# Mutating a nanobody against flagellar protein FlgN

The target was FlgN from Oscillospiraceae: MDIRILEELLLKERLLYVKLSEFEDLTRQLGEALDRRDEISVQMLLNMRGEPANQLQEADGQLRRRLLELPEEDAIRARELLEGGEQQGPEEAALCAQVKQNQRLLRRCREMDKHISVRMGGNKSFYKKYR

The starting binder was a 120-residue nanobody: DVQLVESGGGLVQAGGSLRLSCAASGFAVIDAWMYWGRQAPGKGREWVSDISPGRGNTYYASSVKGRFTISRDNAKNTLYLQMNNLKPEDTALYYCVKAEGFLGTPGFVWGQGTQVTVSS

Predicted structure:
């Protein structure tokens, strides 16, 4: 696979990390506001999650569009790496590390959002539409 | 349970128009990234267009921009591709595609395709 494709994928994964970190931080604050029963902050934090959630969705879409644009062999390898596959050379190392970091962050976000969703009656989960 | 059934393909003269449909079941089209792809004889698959979940932002390959329009009807759970000013190079098997998974496990569900043939 062309190293320029690897660098492009890395840039997209770094963008996902930034957007996912922003979403996680607001989700953590939402949980804290629920713990102290601060209804004003809960409503504010729910509203604040809207734009970061949209930006994360758009970043995910850009990554997937790139996979559909690639030649089939490159798309297969790219998908393996994005799913957390092992590097096959030093040129893949940075992407593999970023992917694994993003997977850990996503797992934390899903667990936190699940607990918040239960506390709020199930309708506020960001992840329900990705079933 | 996810199913994507394309229709509306056919034989058309250059300069003509066709509208492709993709009847979706097992999910709501508004909730997923939806795509049109195509594969010409003897060539690889090519991304054509997509539409974002929710807001419905649309994106097009440079080869079709200005001629093709992606849209959806959420009440009918159907994705569309309006193809105008068709050219012989648009001849291909056209696929409806749905994004599967999220971020860390990117995947796709493909329909079986509908054939579009543009004669000169």

The site was mostly helical. The binder's CDR2 faced a polar stretch of the target from E51 to R65, while CDR3 lay across target R64, several leucines and an aromatic loop. Numbering is sequential along each chain, with no antibody scheme applied.

All structures and outcomes here were predicted, not measured. Each candidate was built on the current lead, initially the starting binder.

## G to N at position 54 and F to W at position 102

Binder G54 had no steady contact, while F102 lay against target L106, F126, Y127 and Y130. With both mutations, FlgN was predicted to find the binder a tighter partner, and this became the current lead.

The new asparagine hydrogen-bonded to target Q57. W102 met target R110, Y130 and R131, and its backbone bonded to R64. Either mutation, or both, could explain the gain.

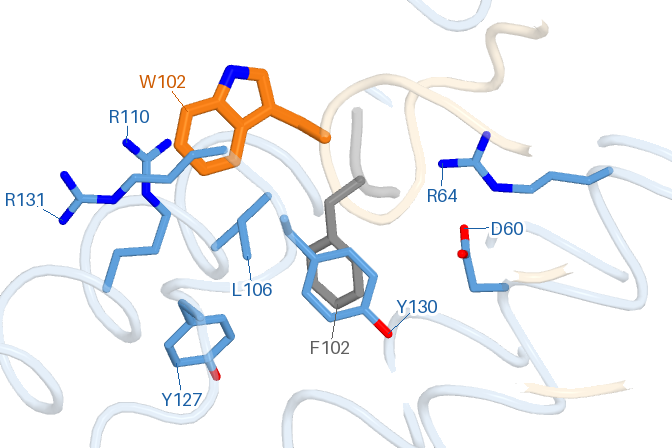
F to W at position 102 (old side chain gray, new orange), with target residues including R64, R110 and Y130 in blue. The close-ups each come from a single predicted structure, whose polar contacts are dashed; only those that persist from model to model count as bonds in the text.

## P to Y at position 106

Binder P106 touched target R64, L67 and L82, with a backbone hydrogen bond to R79. The predicted advantage went to the candidate, which became the current lead.

Tyrosine kept those contacts, reached target L63 and added a backbone bond to E83. Replacing proline may have freed the backbone while keeping the leucines covered.

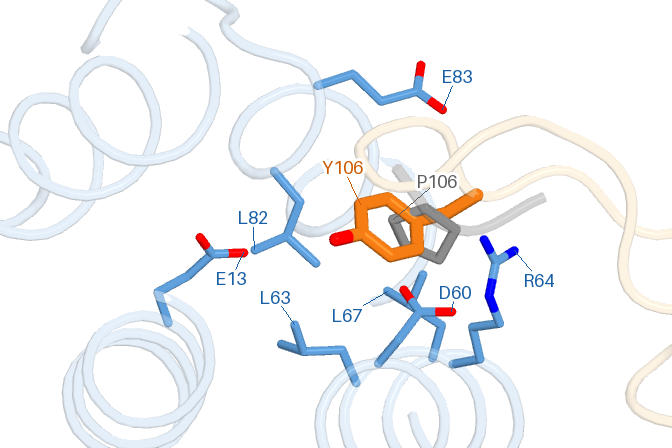
P to Y at position 106, with target L63, L67, L82 and E83.

## L to F at position 103

Binder L103 sat against target L56, D60, L106 and Y130. Phenylalanine likely tied on predicted binding, so the current lead stayed.

The ring also reached target F126 and Y127, but leucine may already have covered enough of this surface.

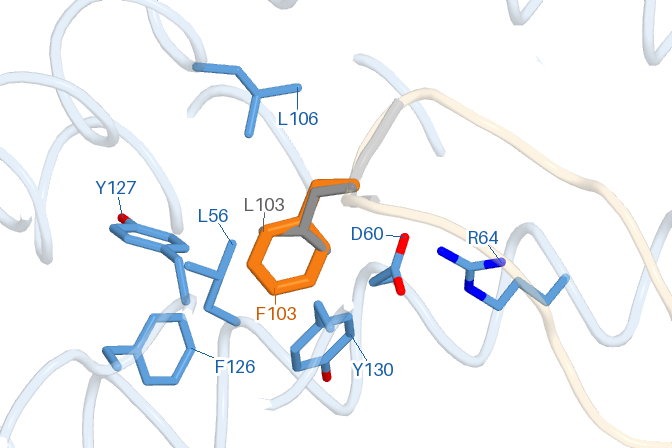
L to F at position 103, with target L56, F126 and Y127.

## N to Y at position 54

Binder N54 only grazed target Q57 and K129 in this model. Tyrosine brought no change in computed binding and was not kept.

It lay against target D60, G61 and R64, but in a different binder pose, so the tie said little about the original contact.

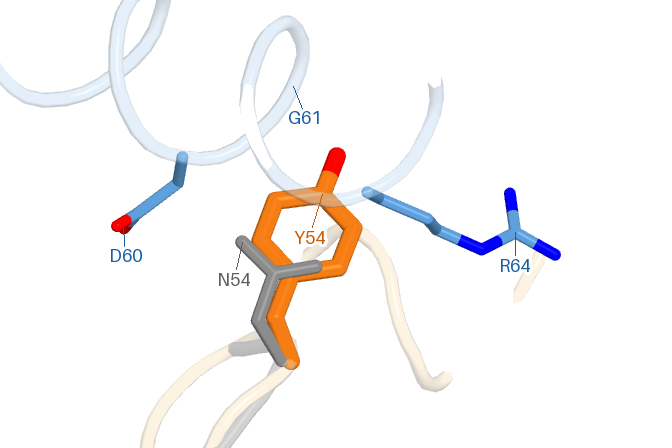
N to Y at position 54, with target D60, G61 and R64 and the old binder overlaid on the new pose.

## Y to V at position 106

Binder Y106 covered target L63, R64, L67 and L82. With valine, the modelled binder appeared to hold just as tightly, and tyrosine stayed.

Valine touched the same residues and kept the backbone bond to target E83. Hydrophobic contact without proline's constraint seemed sufficient, with no ring required.

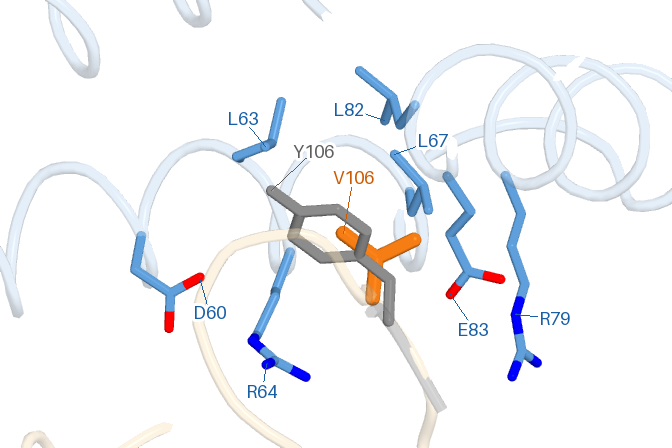
Y to V at position 106, with target L63, L67, L82 and E83.

## Y to E at position 35

Binder Y35, in CDR1, rested on target L68. The prediction for glutamate was essentially unchanged affinity, and it was not adopted.

E35 formed a salt bridge with target K114 in a different pose. That left open whether the original pose could tolerate a charge there.

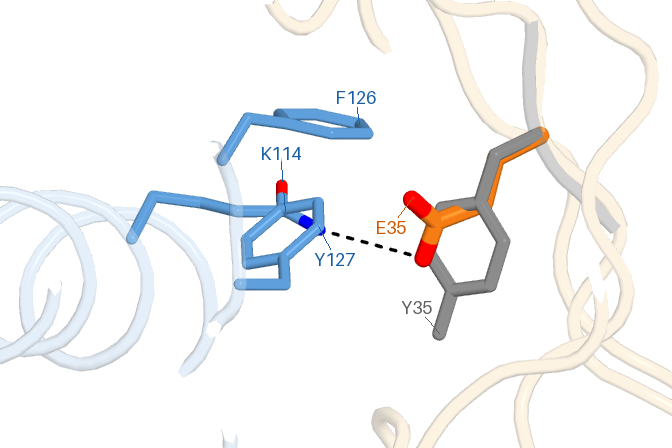
Y to E at position 35, with target K114, F126 and Y127 and the old binder overlaid on the new pose.

## R to Y at position 55

Binder R55, in CDR2, formed a salt bridge with target E51 and leaned on target N54. With tyrosine, FlgN was expected to find it a far looser partner, so arginine stayed.

The ring still touched target N54 but could not replace the charge pair, a likely reason for the drop.

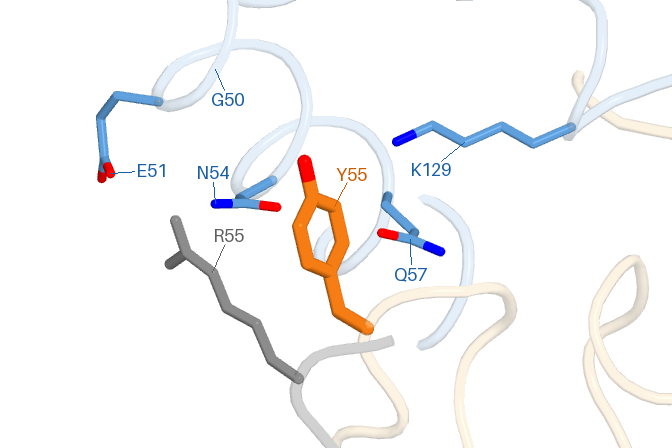
R to Y at position 55, with target E51 and N54.

## G to D at position 107

Binder G107 made only glancing contact with target R64, R79 and E83. Aspartate versus the current lead was a predicted tie, and glycine remained.

D107 gained a salt bridge to target R79. The cost of pulling water off the charges, or contacts lost elsewhere, may have cancelled its benefit.

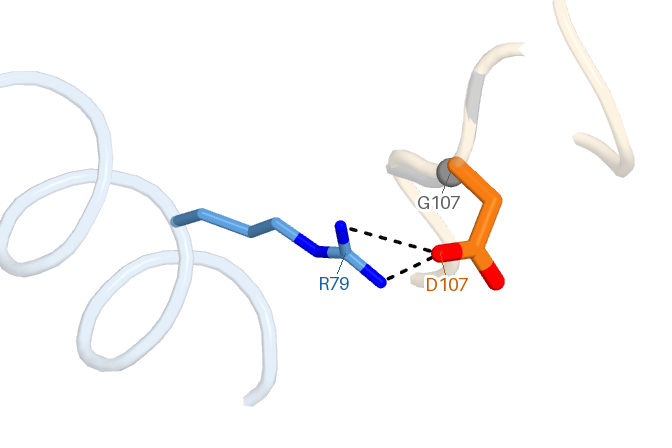
G to D at position 107, with target R79.

## S to L at position 52

Binder S52, in CDR2, just brushed target E58. Leucine lost heavily on predicted binding and was dropped.

The pose shifted, bringing L52 against target L106, while binder W33 and W47 lost contact with target E58 and E69, respectively. The original arrangement probably lacked room for leucine.

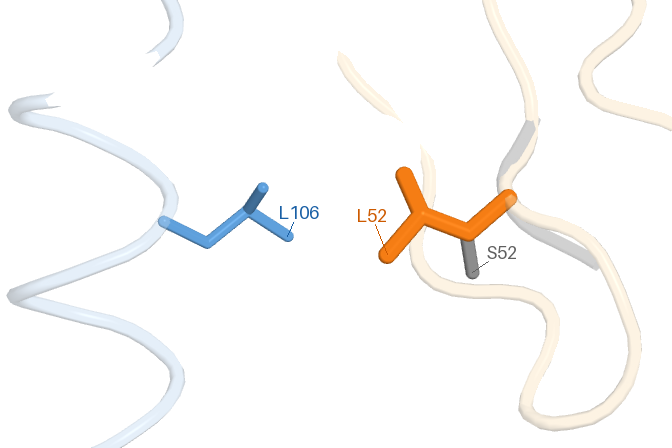
S to L at position 52, with target L106 and the old binder overlaid on the new pose.

## G to D at position 104

Binder G104 scarcely reached target L82, E83 and L106. The change to aspartate improved computed binding, and this candidate became the current lead.

D104 settled against target L106 and formed a salt bridge with R110. The backbones of binder G101 and L103 also gained bonds to target R64 and D60, respectively, suggesting that the charge pair helped seat CDR3.

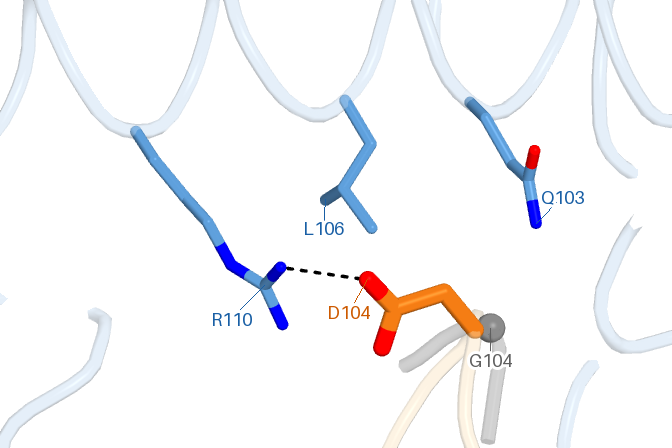
G to D at position 104, with target Q103, L106 and R110.

## Y to H at position 106 and F to N at position 108

Binder Y106 covered target L63, R64, L67 and L82, and F108 covered R64, L67 and L68. With both mutations, the modelled binder appeared to hold far less tightly, and neither was kept.

No reliable pose emerged. Polar side chains plausibly suited the leucine patch poorly, but the two effects could not be separated.

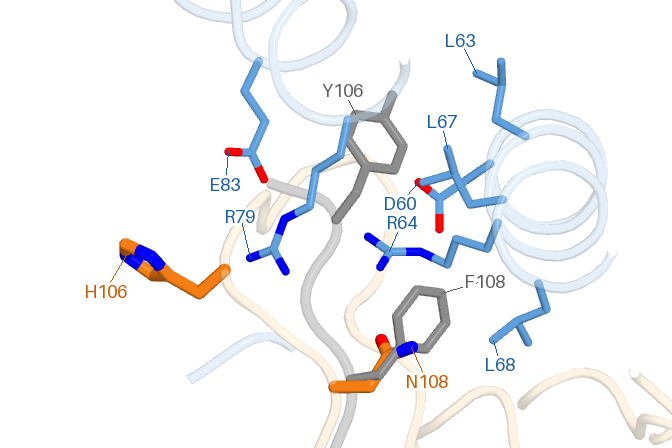
Y to H at position 106 and F to N at position 108, overlaid on the earlier pose, with target L63, L67 and L68.

## A to P at position 99

Binder A99, in CDR3, touched target R64. Proline left predicted affinity about the same and was not carried forward.

It kept that contact, suggesting that this part of the loop could accept a rigid residue.

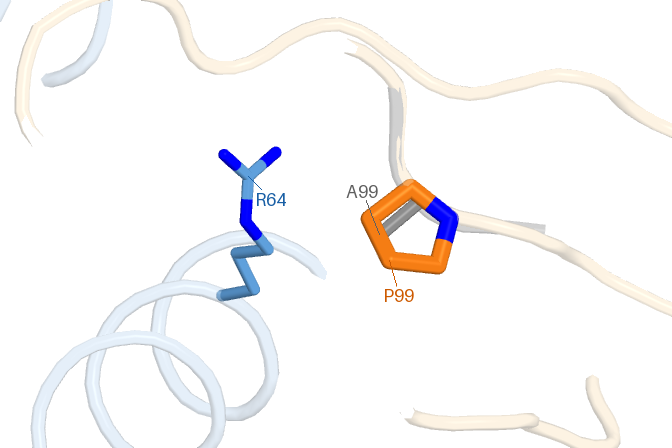
A to P at position 99, with target R64.

## P to E at position 53 and E to G at position 100

Binder P53 rested on target Q57, and the E100 backbone bonded to target R64. The double mutant was predicted to be a much looser partner and was set aside.

Both contacts became marginal, and binder W33 lost its hold on target Q57 and E58. Removing proline and adding glycine could each have loosened a loop, though this candidate isolated neither.

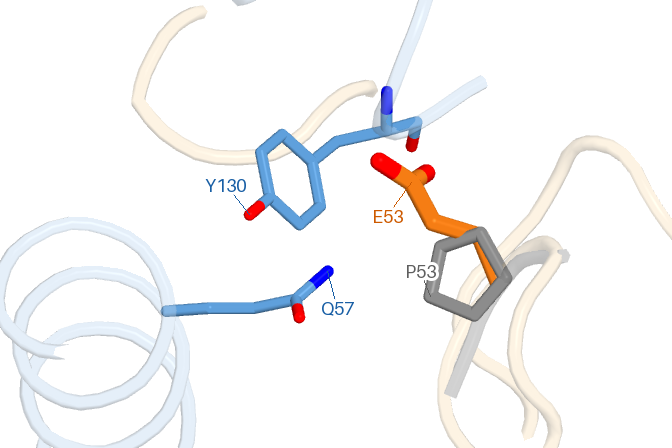
P to E at position 53, with target Q57 and Y130 and the old binder overlaid on the new pose.

## E to Q at position 100

Binder E100 engaged target R64 through its backbone. Glutamine drew level in predicted binding, leaving the current lead in place.

Q100 only skimmed target R64 and R131, so the negative charge seemed dispensable here.

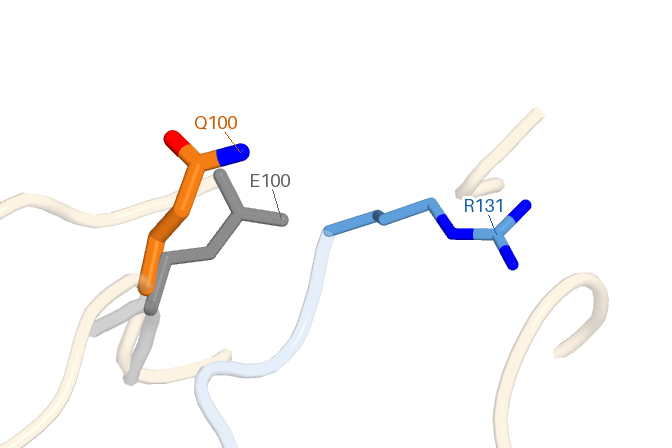
E to Q at position 100, with target R131.

## Y to D at position 106

Binder Y106 sat on the target's leucine patch, with backbone bonds to target R79 and E83. Aspartate was predicted to lose by a wide margin and was discarded.

The candidate could not be placed with confidence. Since valine had been tolerated, a charge among leucines was a likelier problem than smaller size.

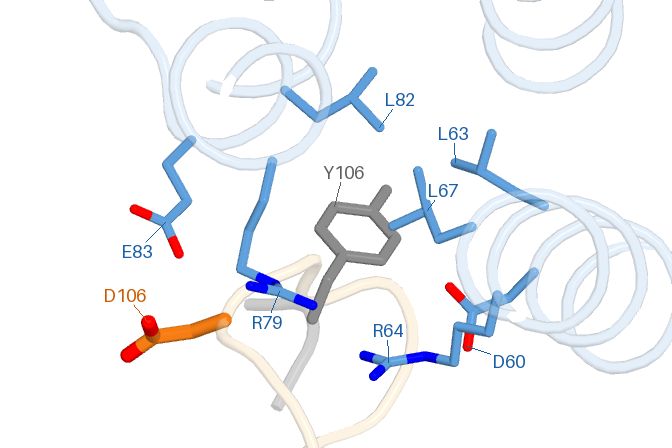
Y to D at position 106, with target L63, L67 and L82.

## D to W at position 50

Binder D50, in CDR2, formed a salt bridge with target R65. Tryptophan brought a steep decline in computed binding, so aspartate stayed.

The pose was too uncertain to interpret. The missing charge, the added bulk or both may have been responsible.

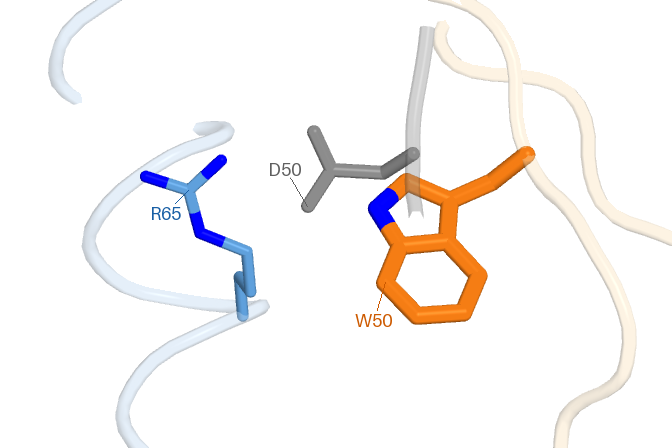
D to W at position 50, with target R65.

## Y to W at position 59

Binder Y59, in CDR2, hydrogen-bonded to target E58 and lay against R65. With tryptophan, the modelled binder appeared to hold less tightly, and the current lead stood.

W59 touched both residues but lost the hydrogen bond, and binder N54 lost its bond to target Q57. Tyrosine's hydroxyl was probably better placed to reach the glutamate.

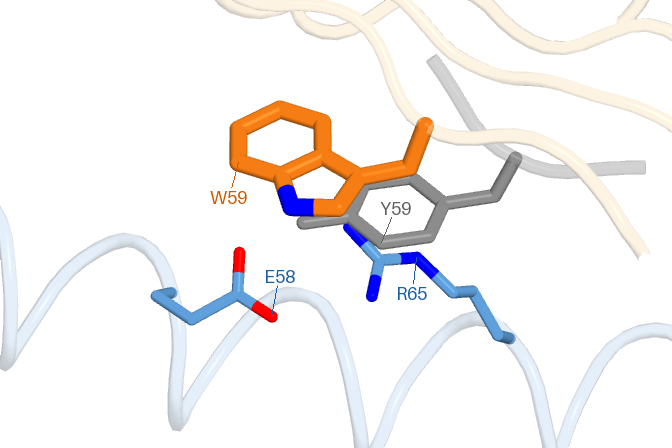
Y to W at position 59, with target E58 and R65.

## W to G at position 102

Binder W102 nestled against target D60, F126, Y127 and Y130, with a backbone bond to R110. The prediction for glycine was no real change in affinity, and tryptophan stayed.

G102 made backbone bonds to target R64 and Y130. These may have offset the lost packing, or the ring may have contributed little.

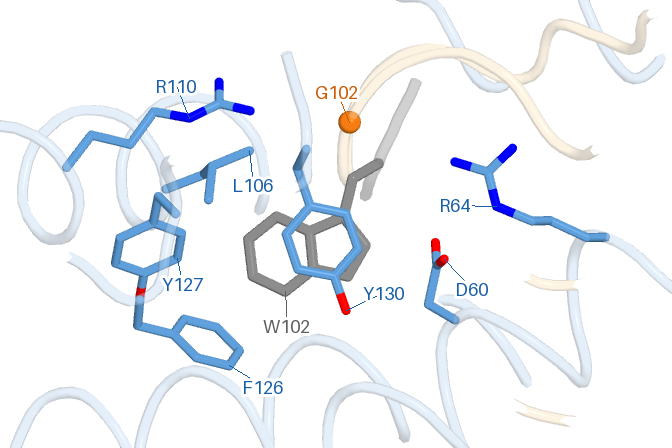
W to G at position 102, with target R64, F126, Y127 and Y130.

## The final design

The best design carried G to N at position 54, F to W at position 102, G to D at position 104 and P to Y at position 106. It was predicted to bind far better than the start, with a confidently modelled interface.

Its sequence was: DVQLVESGGGLVQAGGSLRLSCAASGFAVIDAWMYWGRQAPGKGREWVSDISPNRGNTYYASSVKGRFTISRDNAKNTLYLQMNNLKPEDTALYYCVKAEGWLDTYGFVWGQGTQVTVSS

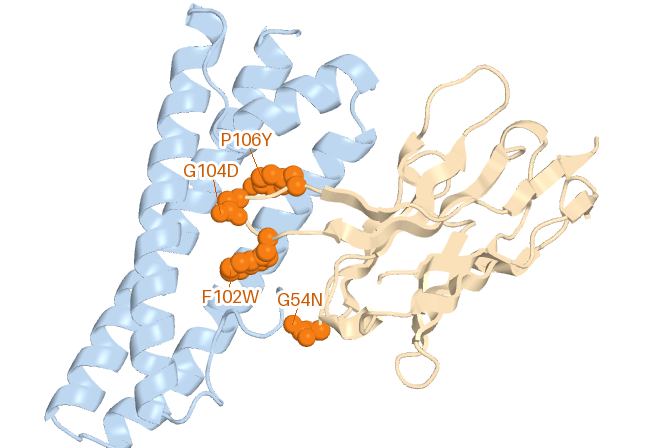
The final complex, with the target pale blue, the binder pale orange and side chains that differ from the start as orange spheres.

## What FlgN wants from a binder

In CDR2, the predictions favored matched charges and hydrogen bonds: binder D50 opposite target R65, R55 opposite target E51, and Y59 opposite target E58. They also preferred small serine to leucine at position 52.

In CDR3, they favored aspartate at 104, facing target R110, and a hydrophobic residue such as tyrosine or valine at 106, over target L63, L67 and L82. Binder F108 extended that cover, though it was never changed alone. Positions 99, 100, 102, 103 and 107 each tolerated a substitution, and extra contacts did not guarantee a gain.

The predictions argued against bulk at 50 or 52, giving up the charge at 55, tryptophan at 59, and proline or aspartate at 106. They also disfavored polar residues at 106 and 108 together, and glutamate at 53 paired with glycine at 100.